Client: The target is a DUF2283 domain-containing protein from Actinomycetes, possibly a single domain of it. What is its binding site like?

Target: MRIEYDASANMAYIYLVDKIAPGEAVRQVPAEDNTAILDYDSDGRLLGIELFSARRRLHPELLSSADRIDGEPRQPSV

Starting minibinder: NNVDPSKLTDPRVLMFARIGIEAAQSDLPGASKEEIREQSFKMLVFALRRRGFSAEFIDALLDKNPIQ

Predicted starting complex, target first:
């Protein structure tokens, strides 16, 4: 499990698997108040969780351990 | 390519747009419409680029769904 966090966008993604292939997340299910989006594969397996307004919704311990990707000039994957 | 008009009315894309705009408004209470649009753009780039949508598409999407 790994977390990506973009502080500028205030967005986070929780990867529950090591890699999500292009097109593997076929179904998106928002939580009741639309603060999270659950990504499922074609077999109904949960792949990851997308969090809007991440600083308000992600525990500080997880924010501090997350991979920061906000505007980073590093070598990002496509 | 970058802006397929038929995808601007895709219910899934519209769901992301609505959520992104509402989240930006919540994150920036009292902000100008331009500030909210800029924040919505950043949020949607994060959300929709992983799903194959370009920044140009997201600009068109926000233009079609203006901030109140």
């Amino acid at each position: 499990m790994r977390i990506e966090y973009d502080a500028s966008a205030n967005m986070a993604y929780i990867y529950l698997v090591d890699k999500i292939a292009p097109g593997e997340a076929v179904r998106q299910v928002p939580a009741e108040d639309n603060t999270a989006i659950l990504d499922y594969d074609s077999d109904g397996r949960l792949l990851g969780i997308e969090l809007f307004s991440a600083r308000r919704r992600l525990h500080p311990e997880l924010l501090s351990s997350a991979d920061r990707i906000d505007g980073e000039p590093r070598q990002p994957s496509v | 390519n970058n802006v397929d008009p038929s995808k601007l009315t895709d219910p899934r894309v519209l769901m992301f747009a609505r959520i992104g705009i509402e989240a930006a408004q919540s994150d920036l209470p009292g902000a100008s419409k331009e500030e909210i649009r800029e924040q919505s753009f950043k949020m949607l780039v994060f959300a929709l680029r992983r799903r194959g949508f370009s920044a140009e598409f997201i600009d068109a999407l926000l233009d079609k769904n203006p901030i109140q």

Consultant: The site is mostly strands and loops, with hydrophobic target residues M11, I37 and F52 alongside acidic D39 and E50. The binder meets it with its second and third helices. All structures and outcomes here are computed predictions about the interface, not measurements.

Client: The first trial is S6R, in the binder's first helix, where serine has no lasting target contact. What happens?

Consultant: It is predicted to bind more weakly. Arginine finds no steady partner either, and binder R50 loses its salt bridge to target E50. Nothing local explains that.

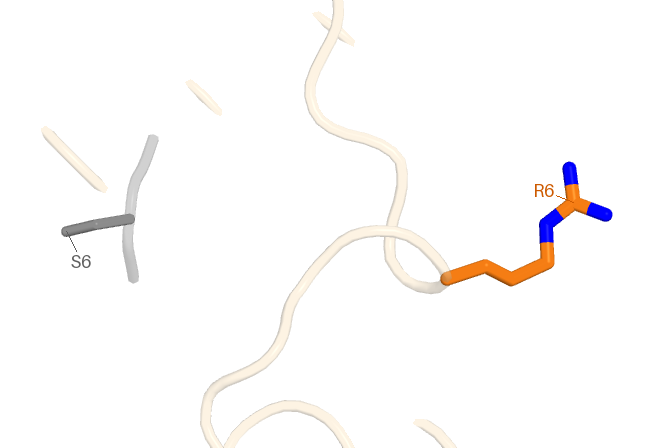
S6R, with the old binder overlaid on the new pose, old side chain gray, new orange, and no target residue (otherwise blue) near enough to draw. In every panel, a dashed line is a polar contact in that particular model; the text goes by what most predictions agree on, which may be fewer bonds.

Client: What about Q39H, in the third helix? Glutamine hydrogen-bonds to the backbone of target S8 and A9.

Consultant: Predicted binding is about the same, so the parent sequence stays. Histidine rests against target A9, perhaps offsetting the loss of those bonds and of one from binder K42 to target S8.

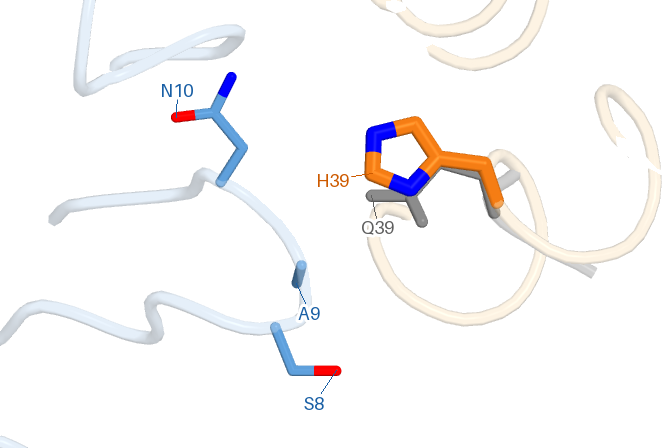
Q39H beside target S8, A9 and N10.

Client: And A23S, where the second-helix alanine lies against target F52?

Consultant: This variant is predicted to bind more weakly. Serine still meets F52, but a hydroxyl probably suits that nonpolar ring less well. The bridge from binder R50 to target E50 also disappears.

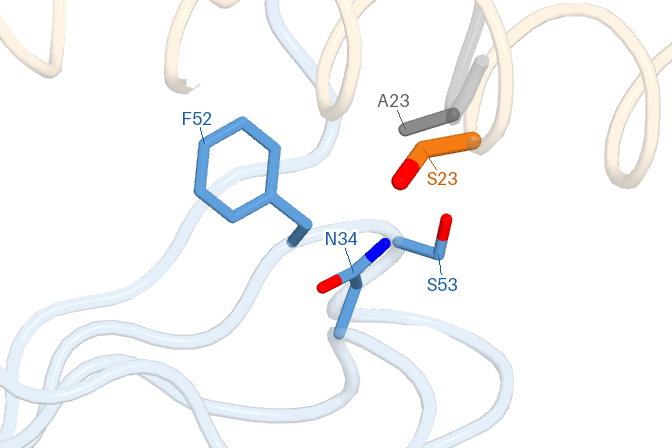
A23S with target N34, F52 and S53.

Client: Binder R51, in the third helix, forms salt bridges with target D39 and E50. How does R51K fare?

Consultant: The prediction is weaker binding. Lysine keeps both bridges and touches target Q28, but neighbouring binder R50 loses its bridge to E50. Charge alone seems insufficient; arginine's broad guanidinium group may organize this network better.

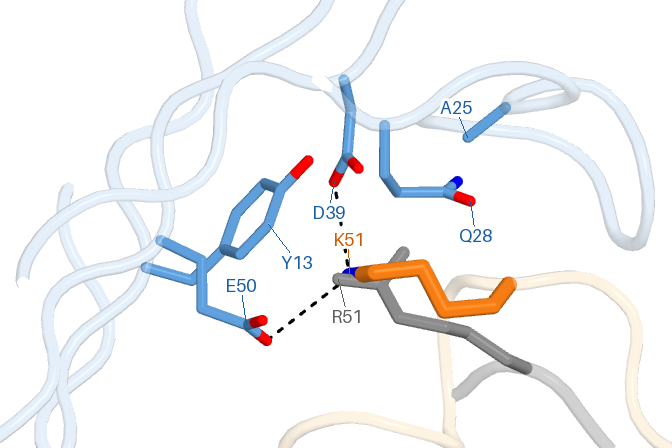
R51K among target Y13, A25, Q28, D39 and E50.

Client: Next is M43K, in the same helix. Methionine sits against target M11.

Consultant: This one is predicted to bind more tightly and becomes the parent sequence. Lysine retains the M11 contact, touches target A9, and hydrogen-bonds to the backbone of target A9, N10 and F52. Its carbon chain likely stands in for methionine while its amine reaches backbone carbonyls. Binder F16 and I19 also gain contact with target F52 and I37, respectively.

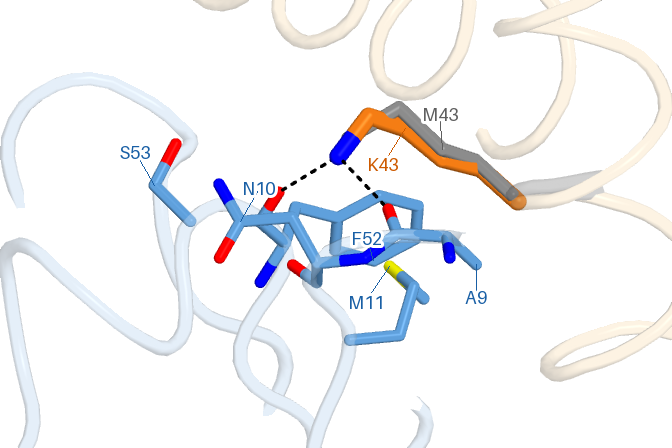
M43K with target A9, N10, M11, F52 and S53.

Client: What does I67P do? That isoleucine, in a loop near the binder's end, makes no steady contact with the target.

Consultant: Tighter binding is predicted, and the change joins M43K in the parent sequence. Proline makes no steady contact either, so the contacts don't explain the gain. It might stiffen the tail.

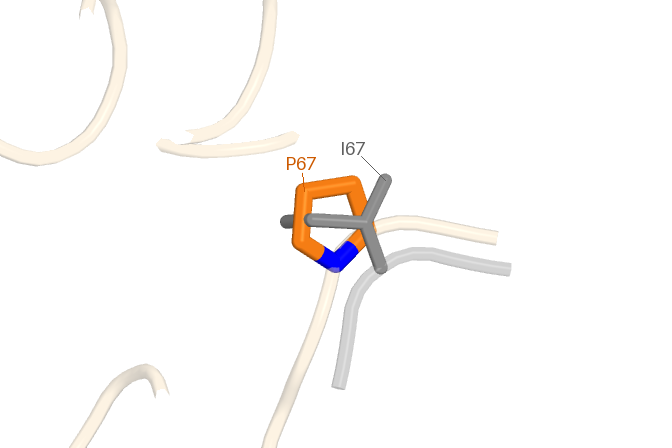
I67P, with no target residue close enough to draw.

Client: And R49G, replacing a third-helix arginine that has no consistent target partner?

Consultant: It is predicted to bind more tightly, so it is carried forward too. Glycine only grazes target R74 and P76, but binder R50 gains hydrogen bonds to target S77, and binder R12 gains one to the backbone of target V26. Glycine usually destabilizes helices; here, removing a bulky side chain may let the target's tail approach.

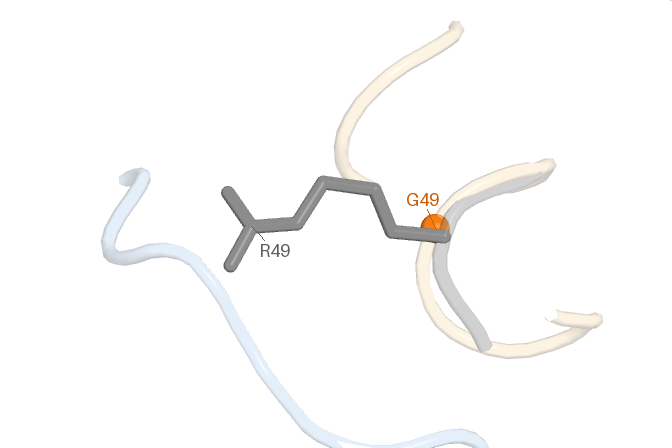
R49G, with no target residue within drawing distance.

Client: Binder R12, in the second helix, now hydrogen-bonds to target Q28 as well as the V26 backbone. What about R12P?

Consultant: Predicted binding hardly moves, and the parent sequence stays. Proline loses both bonds and just brushes Q28, suggesting that they contribute little overall.

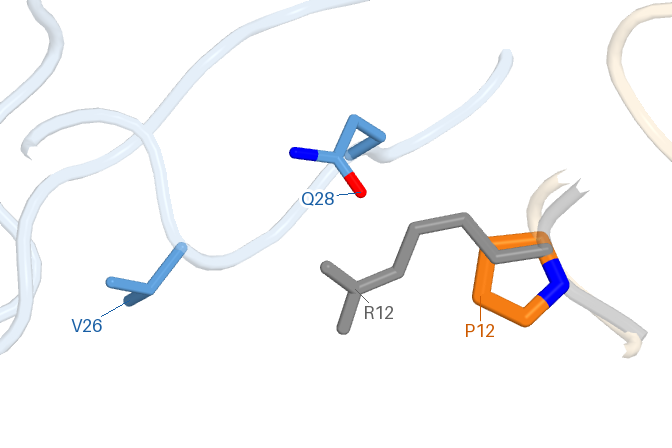
R12P near target V26 and Q28.

Client: S26M is in that helix too, where serine lightly touches target R56. Any effect?

Consultant: It is predicted to bind about as tightly and isn't kept. Methionine leans on target T35 instead, apparently trading one minor contact for another.

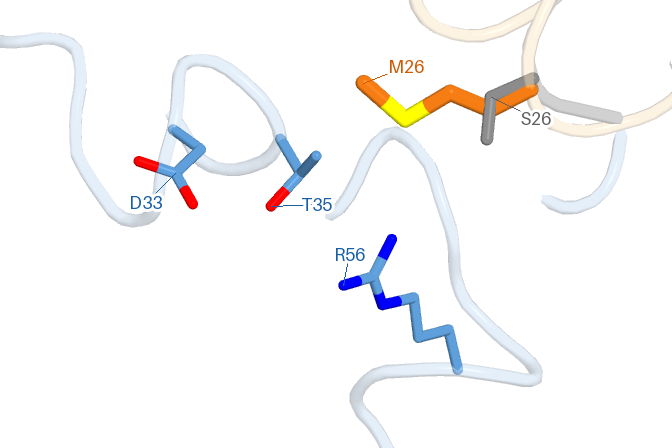
S26M with target D33, T35 and R56.

Client: What of R51A? In the parent sequence, this arginine bridges target D39 and E50 and lies against target V78.

Consultant: The variant is predicted to bind much more weakly. Alanine scarcely reaches target A25 and Q28. Both bridges vanish, along with binder R50's bridge to E50, probably leaving the acidic patch poorly compensated.

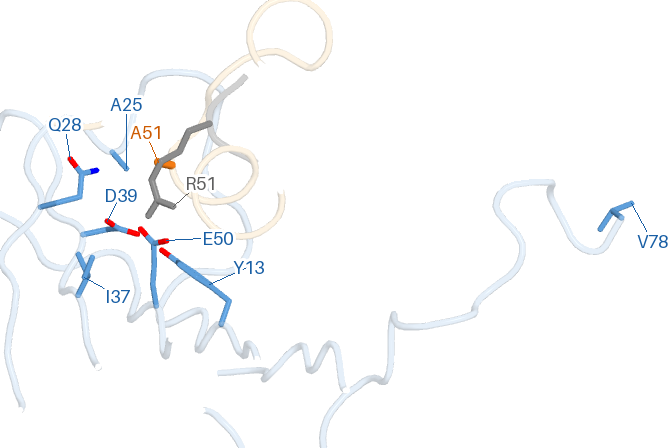
R51A with target residues including A25, Q28, D39, E50 and V78.

Client: How about R12F, replacing the arginine that bonds to target V26 and Q28?

Consultant: There is no real difference in predicted binding, so arginine stays. Phenylalanine settles against Q28, while binder F16 loses its contact there, which may amount to an even exchange.

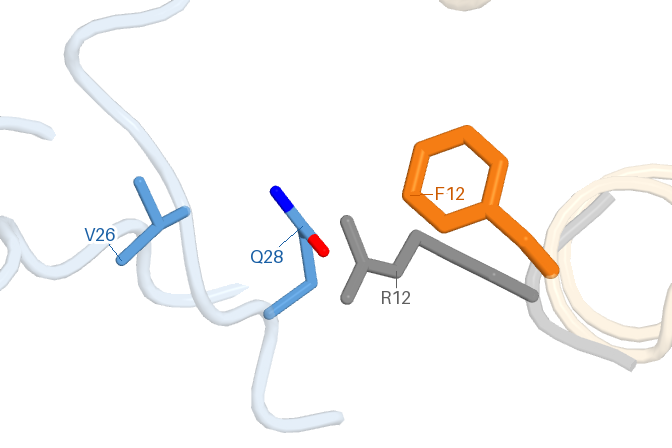
R12F beside target V26 and Q28.

Client: Then K43Y. In the parent sequence, lysine bonds to the backbone of target A9 and F52 and touches target M11.

Consultant: Much weaker binding is predicted. Tyrosine contacts target A9, N10, M11, F52 and S53 and hydrogen-bonds to S53, but the backbone bonds are gone. Binder F16 leaves target F52, and binder D27 shifts from target N10 to S53 and R56. The ring probably crowds a spot better suited to a slender chain tipped with an amine.

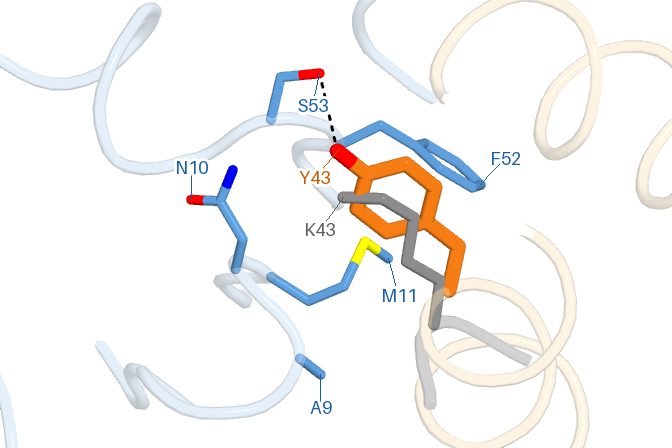
K43Y among target A9, N10, M11, F52 and S53.

Client: What happens with R51M, at the arginine paired with target D39 and E50?

Consultant: It is predicted to bind more weakly. Methionine holds no steady target contact, and binder R50 loses its bridge to E50 and its backbone bond to target S77. Length without charge appears inadequate here.

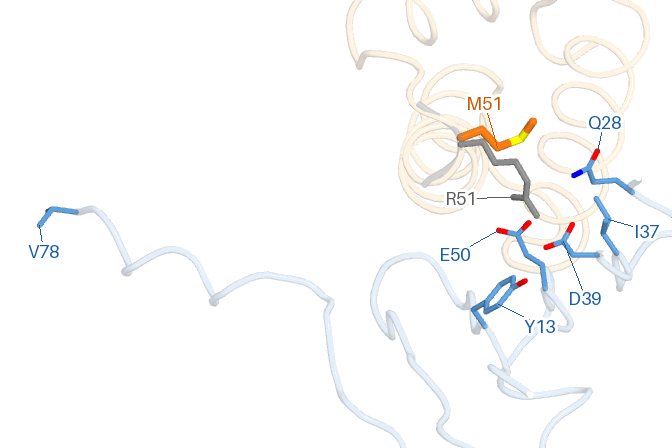
R51M with target Y13, Q28, I37, D39, E50 and V78.

Client: And F46M? This third-helix phenylalanine nestles among target D6, M11, A12, Y13, E50 and I69.

Consultant: That design is predicted to bind far more weakly. Of those partners, methionine keeps only D6 and M11. A thin, flexible chain likely cannot fill the space the broad ring occupies.

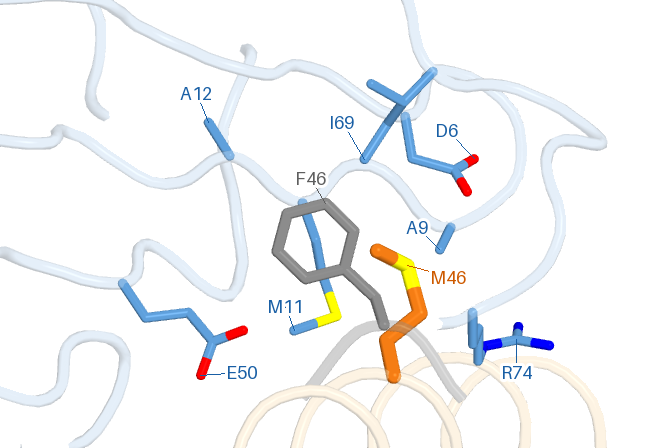
F46M with target residues including D6, M11, A12, E50 and I69.

Client: What does R12L do, given arginine's hydrogen bonds to target V26 and Q28?

Consultant: Binding is predicted to be essentially unchanged, and the parent sequence stands. Leucine rests on Q28 without those bonds. Taken with proline and phenylalanine, this suggests a tolerant position.

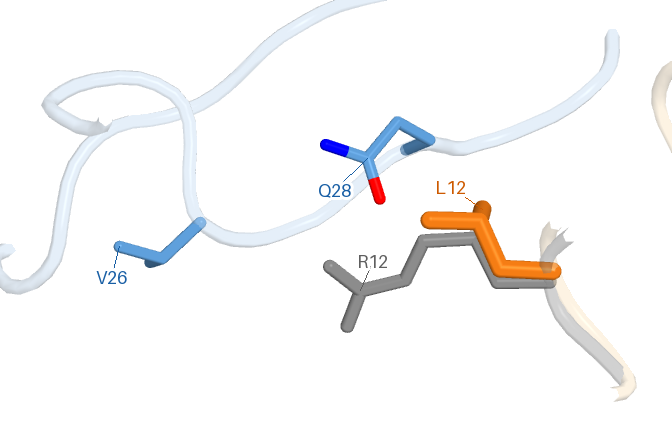
R12L next to target V26 and Q28.

Client: And R51P, where arginine meets target D39, E50 and V78?

Consultant: It is predicted to bind much more weakly. Position 51 now lies against target Y13 and I20, with backbone hydrogen bonds to target G23, E24 and A25, while binder M15 and I19 leave target P30. Proline removes the salt bridges and may distort the helix, so the new contacts probably reflect a shifted pose.

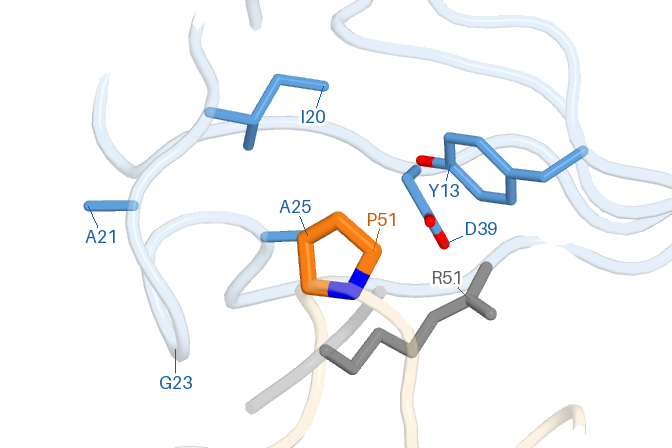
R51P, with the old binder overlaid on the new pose, near target Y13, I20, A21, G23, A25 and D39.

Client: Which design comes out best overall?

Consultant: The one carrying M43K, I67P and R49G. It is predicted to bind much more tightly than the start, and its interface is modelled with confidence.

Its sequence: NNVDPSKLTDPRVLMFARIGIEAAQSDLPGASKEEIREQSFKKLVFALGRRGFSAEFIDALLDKNPPQ

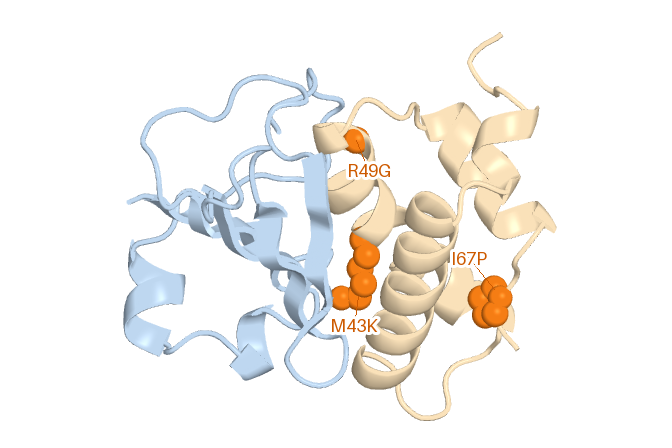
The whole final complex, with the target pale blue, the binder pale orange and side chains that differ from the start as orange spheres.

Client: So what does this target want from a binder?

Consultant: The predictions favor a third helix offering lysine at 43 for the backbone of target A9 and F52, phenylalanine at 46 for the surface around target M11 and Y13, and arginine at 51 for target D39 and E50. Binder R50 adds salt bridges to target E4 and E50, though no trial changes it.

On the second helix, binder M15, F16 and I19, also never varied, together cover target P30, I37 and F52, and alanine is favored over serine at binder position 23. Glycine at 49 and proline at 67 help predicted binding with little or no direct contact, while binder positions 12, 26 and 39 tolerate the changes tried.

The predictions argue against a bulky ring at 43, losing the ring at 46, or replacing arginine at 51, even with lysine and especially with alanine or proline.